# Fitting a nanobody to the helices of a bacterial acylphosphatase

An arginine sits on a helix of this bacterial acylphosphatase, offering a positive charge beside a patch of alanine, isoleucine and phenylalanine. That mostly helical surface is the site for our binder, a nanobody (VHH) of 123 residues.

Target sequence: MSVNEAHIRVHLWIRGRVQGVFFRQSTWQRAQAIGGLRGWVRNLPDGRVEVLAQGTAPAVEALVTFCRQGPPQARVDQLERQDESPRADLAPFDMIA

Starting nanobody: QVQLVESGGGLVQAGGSLRLSCTASGRTISTDDVAWFRQAPGKERDRVSAIFGGGGVTWYHDSVKGRFTISRDNAKNTVYLQMNSLKPEDTAVYYCAAGFPVVGTGPSSYKYWGQGTQVTVSS

Backbone model:
Amino acid sequence: MSVNEAHIRVHLWIRGRVQGVFFRQSTWQRAQAIGGLRGWVRNLPDGRVEVLAQGTAPAVEALVTFCRQGPPQARVDQLERQDESPRADLAPFDMIA
Amino acid sequence: QVQLVESGGGLVQAGGSLRLSCTASGRTISTDDVAWFRQAPGKERDRVSAIFGGGGVTWYHDSVKGRFTISRDNAKNTVYLQMNSLKPEDTAVYYCAAGFPVVGTGPSSYKYWGQGTQVTVSS
């Protein structure tokens, strides 16, 4: 499998009132609406939401911009971002446990 | 008070072109999700194109892909829909919709709406 060099990969950790507010589901819905994204979103045991997203820069940045705000009931206090090299190891974007 | 105002509609022959504009006041839409919807008589309001906040990524309904182009001019607080190779099937009222964040794809997902502009494509 080839990795497109025009793609980027970002890893996010989102802190705040972000669980129990449909953050994970809304992130998934947003990713589907954007299209062309691979990766996942999950809730962490410590109360954070974790996102791994890979795709073209415009698609990934659109998802990151959404995550900084979150759905209406969320309050995002901090978003940590780590850029990573893209790899051919991700399925189409989905929610995971 | 947020207002979206569409312009650029009109009567055009099949195969022709139009450019619709949606200008916002009371809100900066440069990082909004903005979409064009259209509604033909007796039909549901359908999303035609969208431009997403943050990355400038665009989406097109299959019926318009390759013919329509959505774009944004942040200095003018305006989103455009360039419509080329128009067909009679494109006849509808076209609406600009905006918000952030938009979750979903239907009309109820968008908070702010314009009044619409009529596009009529004659054969």
């Amino acid at each position: 499998m080839s990795v497109n060099e025009a793609h980027i990969r970002v890893h996010l950790w989102i802190r705040g009132r972000v669980q129990g507010v449909f953050f994970r589901q809304s992130t998934w819905q947003r990713a589907q609406a954007i299209g062309g994204l691979r990766g996942w979103v999950r809730n962490l045991p410590d109360g954070r939401v974790e996102v791994l997203a890979q795709g073209t820069a415009p698609a990934v940045e659109a998802l990151v911009t959404f995550c900084r705000q979150g759905p209406p009931q969320a309050r995002v206090d901090q978003l940590e971002r780590q850029d990573e090299s893209p790899r051919a190891d991700l399925a189409p974007f989905d929610m995971i446990a | 008070q947020v207002q979206l105002v569409e312009s650029g509609g009109g009567l055009v022959q099949a195969g022709g072109s139009l450019r619709l504009s949606c200008t916002a006041s009371g809100r900066t839409i440069s990082t909004d999700d903005v979409a064009w919807f259209r509604q033909a008589p007796g039909k549901e309001r359908d999303r035609v194109s969208a431009i997403f906040g943050g990355g400038g990524v665009t989406w097109y309904h299959d019926s318009v892909k390759g013919r329509f182009t959505i774009s944004r001019d942040n200095a003018k607080n305006t989103v455009y829909l360039q419509m080329n190779s128009l067909k009679p099937e494109d006849t509808a009222v076209y609406y600009c919709a905006a918000g952030f964040p938009v979750v979903g794809t239907g009309p109820s997902s968008y908070k702010y709406w314009g009044q619409g502009t009529q596009v009529t494509v004659s054969s």

No experiment stands behind what follows: the structures and the binding outcomes are all computed predictions. Residues are numbered sequentially along each chain, without an antibody numbering scheme.

In the starting model, the binder's Asp33 in CDR1 forms a salt bridge with that arginine, the target's Arg30. CDR2 covers the target's Ala33, Ile34, Pro58 and Ala59. CDR3 lies across the target's Ser26, Gln29, Thr65, Phe66 and Gln69, and hydrogen-bonds to Arg30 through the backbone of the binder's Val102. Each candidate makes one substitution in the running best, which at first is the starting nanobody.

## CDR3 and CDR2 against the helices

The first candidate carries V103H in CDR3, which seems to hurt predicted binding. The binder's Val103 rests against the target's Ser26, Gln29 and Phe66, whereas the histidine variant has no reliably modelled binding mode. A larger, more polar ring is probably a poor substitute for a compact hydrocarbon beside Phe66. Valine stays.

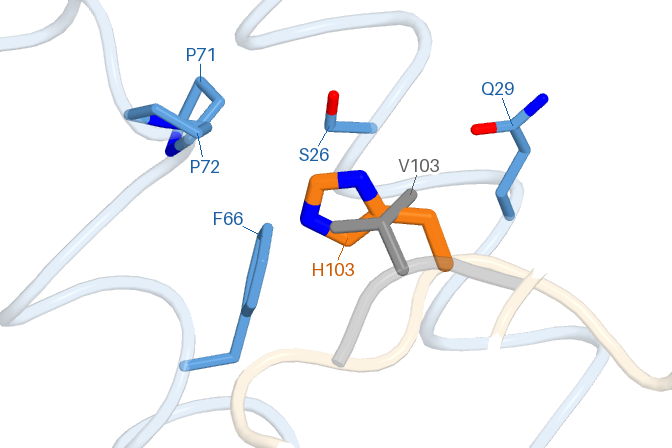
V103H near the target's Ser26, Gln29 and Phe66, with the old side chain in gray, the new one in orange and target residues in blue. Here and below, any dashes link polar atoms that lie close in one sampled model; the text counts only contacts that most of the models share.

Introducing F52I in CDR2 is predicted to lower binding sharply. The binder's Phe52 covers the target's Ala33 and Ile34, and with isoleucine the complex can no longer be placed with confidence. Both side chains are hydrophobic, so the patch may need the reach and flat face of the ring. Phe52 is retained.

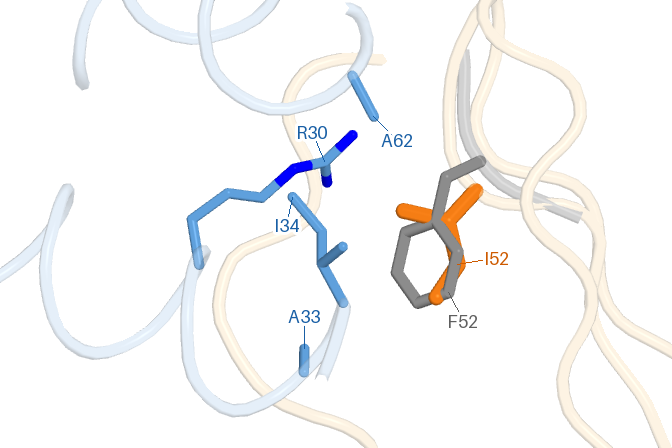
F52I with the target's Arg30, Ala33, Ile34 and Ala62.

Due to G54W, also in CDR2, the modelled interaction is badly undermined. The binder's Gly54 only grazes the target's Glu61 and Thr65, and the tryptophan variant finds no convincing position on the target. The largest side chain may simply be too much for this edge of the interface, and it is dropped.

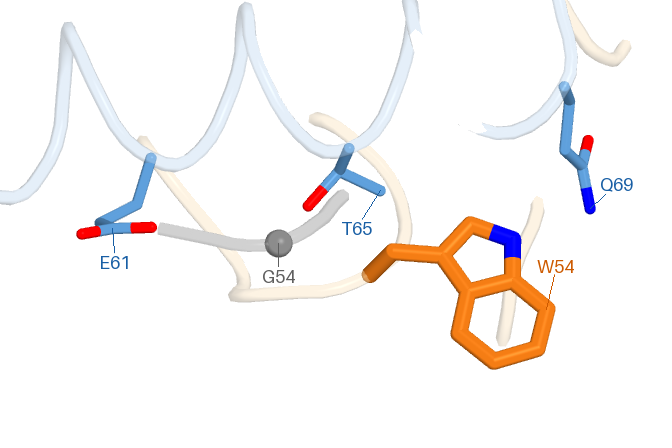
G54W beside the target's Glu61, Thr65 and Gln69.

With P101Q in CDR3, predicted affinity sinks far below the running best. The binder's Pro101 leans on the target's Phe66 and Gln69, while glutamine leaves the binding mode uncertain. Trading a nonpolar ring for a flexible amide plausibly gives Phe66 a worse partner. The starting design remains the running best.

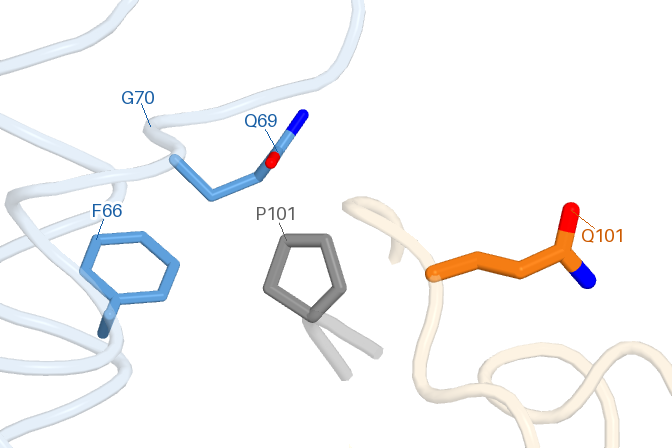
P101Q with the target's Phe66, Gln69 and Gly70.

Back in CDR2, G54V seems to help predicted binding. Glycine's glancing contact with the target's Glu61 and Thr65 gives way to a valine that makes no consistent contact at all. The changes appear elsewhere: the binder's framework residue Arg47 gains a hydrogen bond to the backbone of the target's Ala33, and the binder's Val103 now meets Arg30. Meanwhile, the binder's Phe100 lets go of Thr65, Pro101 of Gln69, and Val103 of Ser26.

Valine's own contacts cannot explain the gain. A modest branched side chain may adjust the loop and the seating of the nanobody in a way that bulky tryptophan cannot. G54V joins the running best.

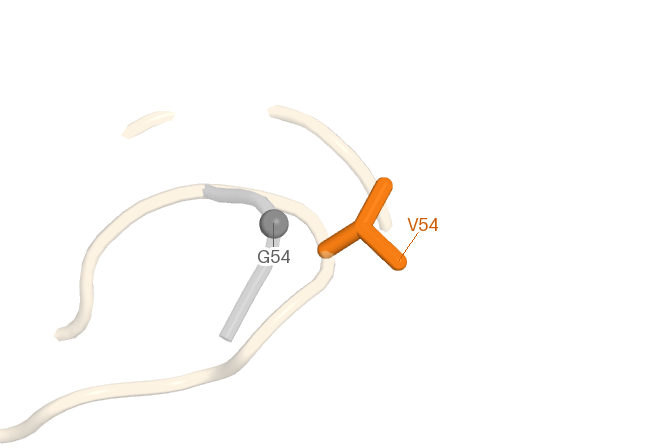
G54V in close-up, with no target residue near enough to be drawn.

## CDR3 along the Gln29 helix

Introducing T105Y in CDR3 is expected to lower binding substantially. The binder's Thr105 just brushes the target's Gln32 and Ala33, and the tyrosine variant has no dependable modelled complex. A light contact need not mean spare room: the ring may crowd the helix or disturb its own loop. Threonine is kept.

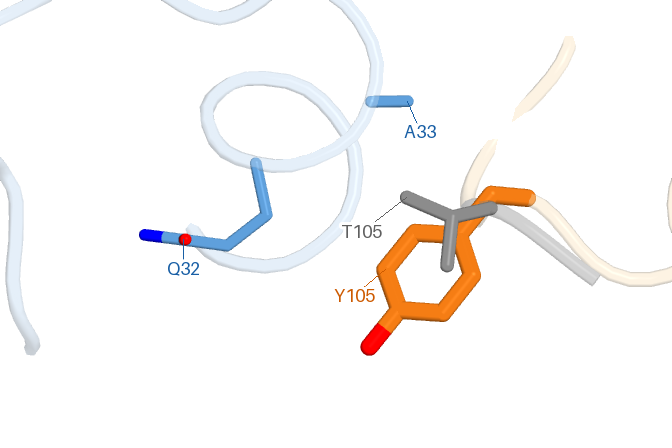
T105Y next to the target's Gln32 and Ala33.

Due to G104R, one position earlier, the predicted interaction is severely weakened. The binder's Gly104 forms a hydrogen bond with the target's Gln29, backbone to backbone, and no trustworthy arrangement emerges with arginine. Such a bond needs the two main chains close together, which is probably easiest without a side chain. Glycine stays.

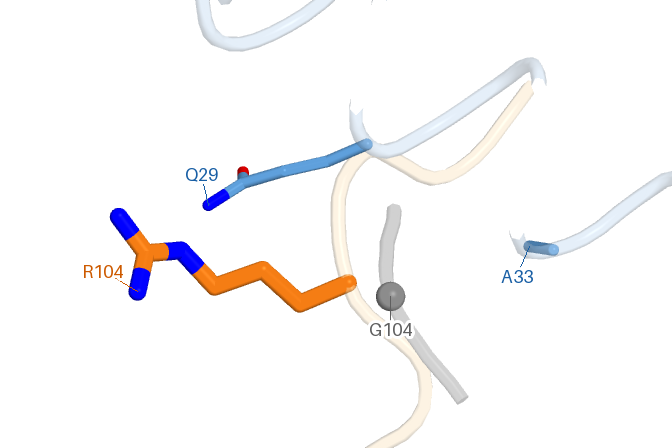
G104R with the target's Gln29 and Ala33.

The V103E variant's computed affinity falls well below the running best. At this stage the binder's Val103 sits against the target's Gln29, Arg30 and Phe66, but with glutamate the model does not settle on a binding mode. Arg30 might look like a partner for an acid, yet it already pairs with the binder's Asp33, and burying a carboxylate beside Phe66 is likely costly. The substitution is discarded.

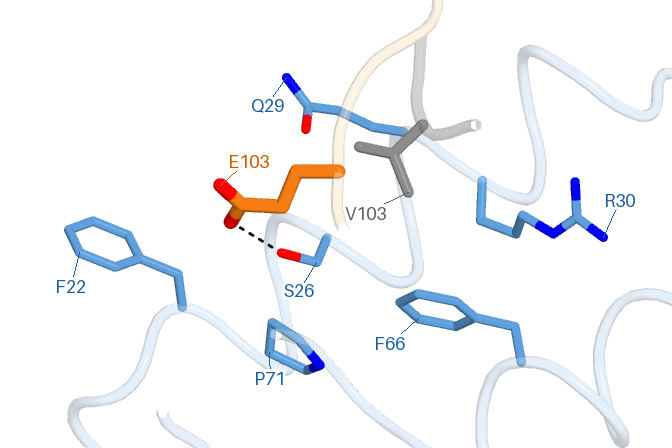
V103E among the target's Ser26, Gln29, Arg30 and Phe66.

G104W seems to hurt predicted binding a great deal. The backbone hydrogen bond from the binder's Gly104 to the target's Gln29 again gives way to an uncertain complex. Tryptophan and arginine differ in chemistry but are both large, which suggests a lack of space or a loop shape that depends on glycine. The running best is unchanged.

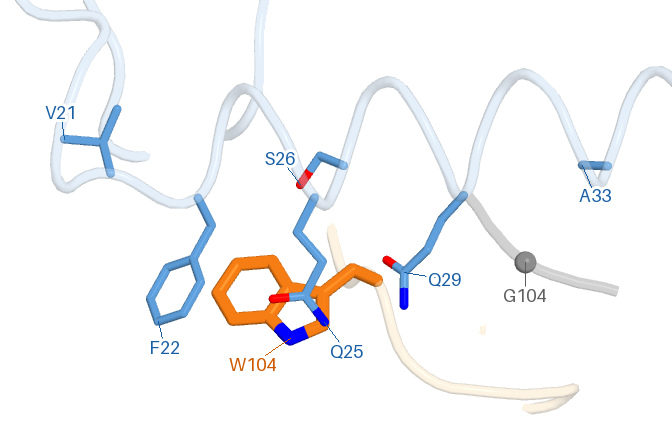
G104W near the target's Gln25, Ser26, Gln29 and Ala33.

## Around Phe66 and Arg30

Introducing P101L in CDR3 is predicted to raise binding strongly. In the running best, the binder's Pro101 is down to a contact with the target's Phe66, while leucine reaches both Phe66 and Gln69. Elsewhere, the binder's Arg47 now nestles against the target's Ala33, and the binder's Val103 recovers its contact with Ser26.

Leucine likely suits this spot because it extends farther than proline while staying nonpolar. Since glutamine fared poorly here, length and a freer backbone do not appear to be enough. P101L is carried forward alongside G54V.

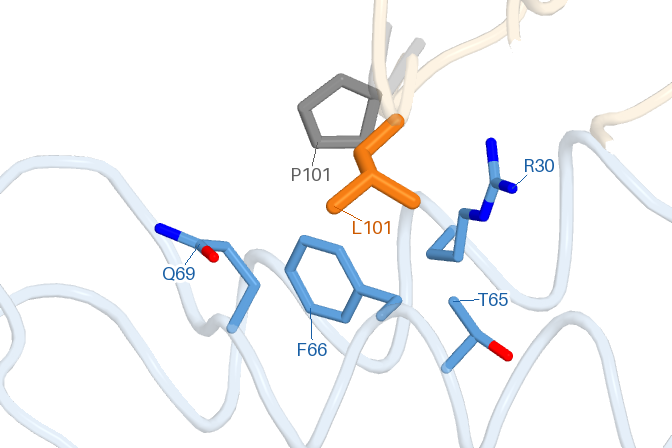
P101L with the target's Arg30, Thr65, Phe66 and Gln69.

Due to F52D in CDR2, the modelled interaction is heavily undermined. The binder's Phe52 still lies over the target's Ala33 and Ile34, and the aspartate variant cannot be positioned reliably. A short, charged side chain offers little to these hydrocarbon neighbours. Together with the isoleucine result, this suggests that a large hydrophobic ring matters, and Phe52 stays.

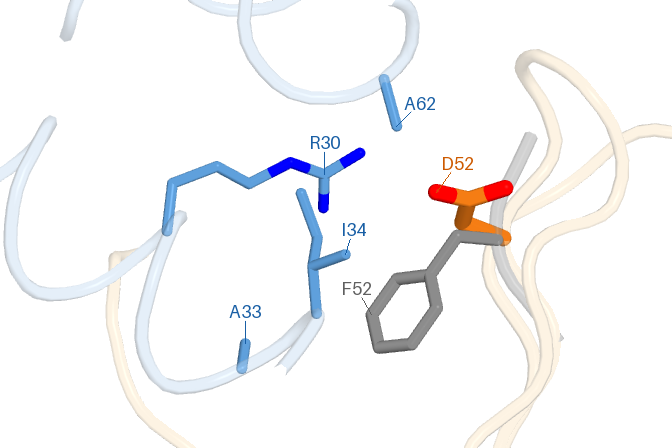
F52D facing the target's Ala33, Ile34 and Ala62.

With D33Q in CDR1, expected affinity drops far below the running best. The binder's Asp33 supplies the salt bridge to the target's Arg30, and without it no clear binding mode is found. Glutamine can form hydrogen bonds, but it is neutral and longer. The lost charge is the likeliest cause, though the change in length may contribute. Aspartate is retained.

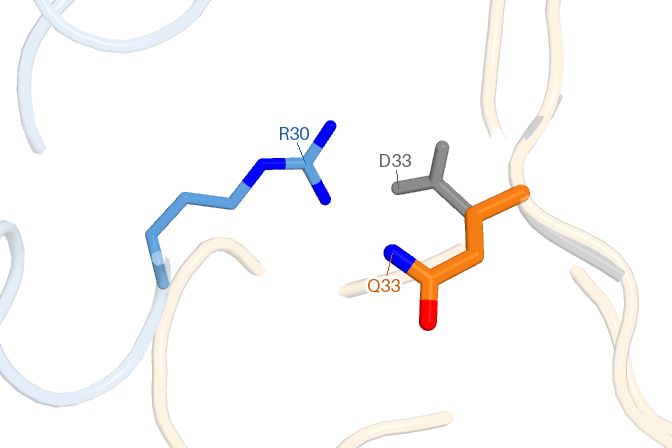
D33Q and the target's Arg30.

L101S in CDR3 seems very damaging to predicted binding. The binder's Leu101 spans the target's Phe66 and Gln69, whereas serine yields no well-defined complex. Being short and polar, serine would probably leave much of that surface uncovered. Leucine stays.

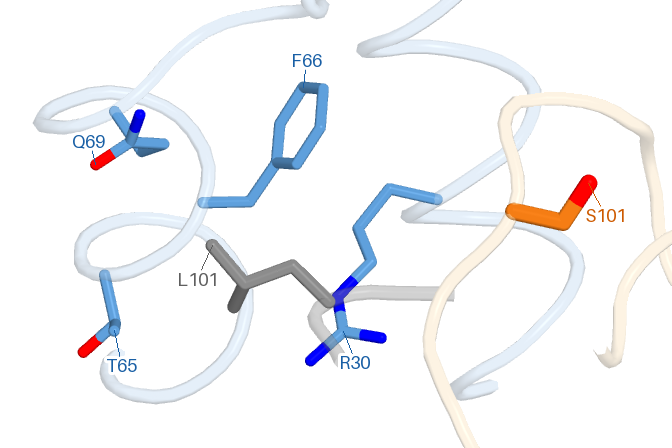
L101S with the target's Thr65, Phe66 and Gln69.

Introducing L101Q is also expected to lower binding sharply. Leucine's contacts with the target's Phe66 and Gln69 are again replaced by an unresolved binding mode. Glutamine is close to leucine in size, so this comparison points to polarity as the problem. It has now fared badly against both proline and leucine, and the running best keeps Leu101.

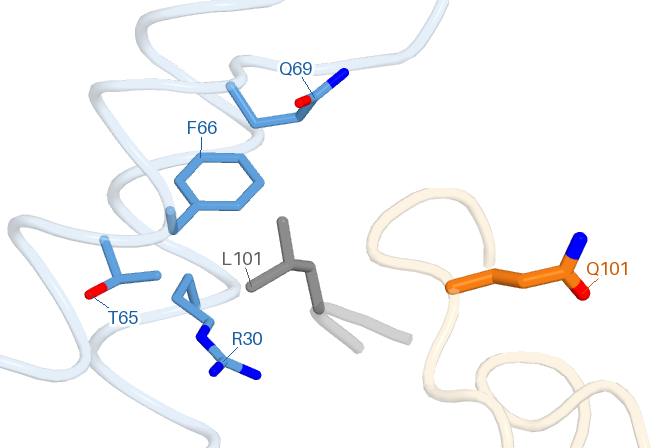
L101Q beside the target's Thr65, Phe66 and Gln69.

## The Ile34 side and the Phe66 side

Due to W59V in CDR2, the predicted interaction is greatly weakened. The binder's Trp59 only skims the target's Ala33, Ile34 and Gly35, and valine still skims Ala33 and Ile34. The binder's Thr105 gains a closer contact with the target's Ala33, but the binder's Arg47 loses its packing there and Val103 loses Ser26.

These small shifts do not fully explain so large a drop. Tryptophan may brace neighbouring binder residues, making it more important than its own contacts suggest. It is kept.

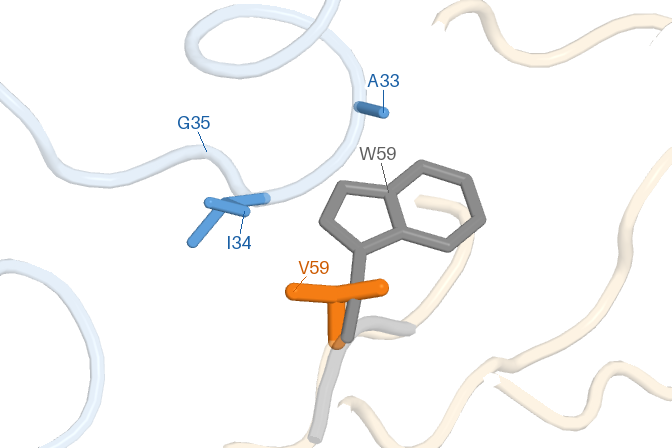
W59V near the target's Ala33, Ile34 and Gly35.

With V57S, also in CDR2, predicted affinity rises above the running best. The binder's Val57 touches the target's Ile34, Pro58 and Ala59, and serine keeps only Pro58 and Ala59. The binder's Val103 also loses its contact with Ser26. The contacts therefore do not account for the improvement, although a small polar residue may sit more comfortably at what looks like the rim of the site. V57S enters the running best.

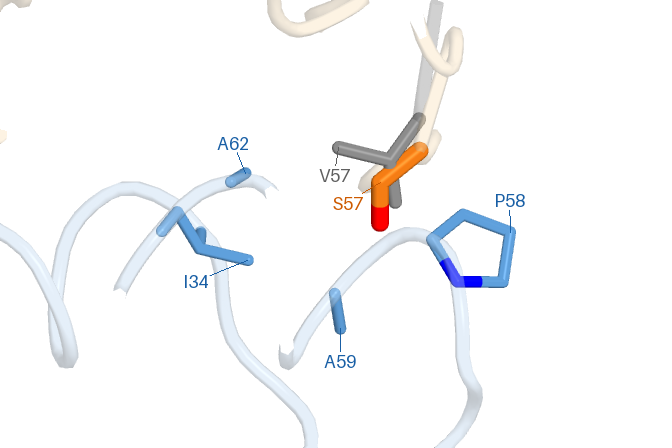
V57S with the target's Ile34, Pro58, Ala59 and Ala62.

V103E, now tried in a binder that has Leu101 and Ser57, seems to hurt predicted binding severely. The binder's Val103 rests on the target's Arg30 and Phe66, and glutamate once more leaves the complex poorly defined. The same result in two backgrounds, along with the histidine result, suggests a preference for a compact nonpolar residue. Valine stays.

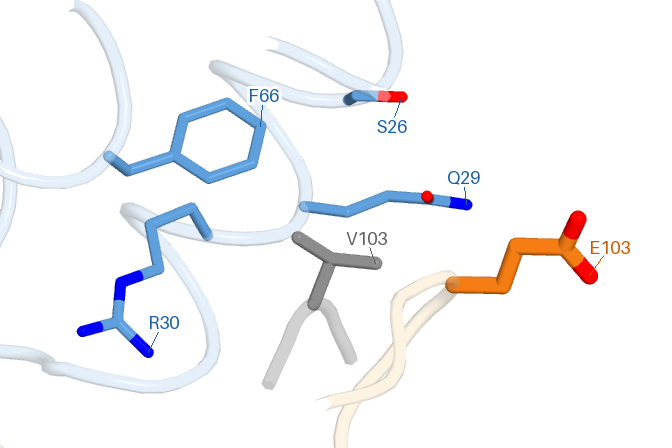
V103E with the target's Ser26, Gln29, Arg30 and Phe66.

## The whole interface

The best design overall carries G54V, V57S and P101L. It is predicted to bind far better than the starting nanobody, and its interface is modelled with confidence.

Final nanobody: QVQLVESGGGLVQAGGSLRLSCTASGRTISTDDVAWFRQAPGKERDRVSAIFGVGGSTWYHDSVKGRFTISRDNAKNTVYLQMNSLKPEDTAVYYCAAGFLVVGTGPSSYKYWGQGTQVTVSS

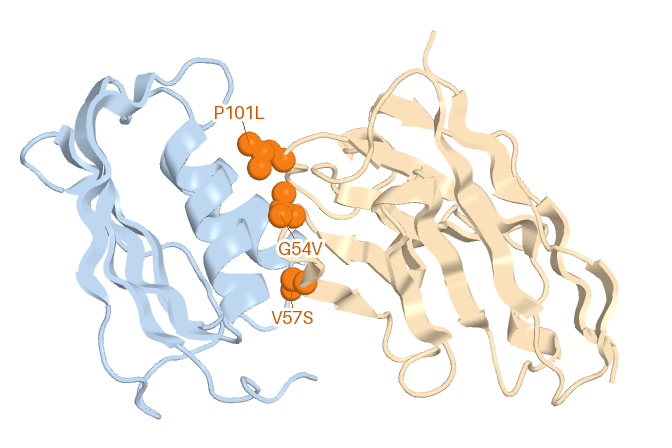
The final complex, with the target in pale blue, the binder in pale orange and the side chains that differ from the start as orange spheres.

The predictions favor a binder that meets the target's Arg30 with both a charge and a backbone hydrogen bond, supplied here by Asp33 and Val102. Around the target's Phe66 they favor nonpolar side chains: leucine at binder position 101, which in the final model reaches Thr65, Phe66 and Gln69, and valine at 103, against Arg30 and Phe66. Glycine at 104 keeps the backbone bond to the target's Gln29.

Over the target's Ala33 and Ile34, the preferred partner is the ring of the binder's Phe52. Trp59 is worth keeping nearby, and Arg47 both packs against Ala33 and hydrogen-bonds to its backbone. Toward the edges, the models prefer a small serine at 57, beside the target's Pro58 and Ala59, and valine at 54, whose benefit appears indirect.

The predictions argue against polar or charged residues at binder positions 101 and 103, against giving up the acid at 33 or the rings at 52 and 59, and against very bulky side chains at 54, 104 and 105.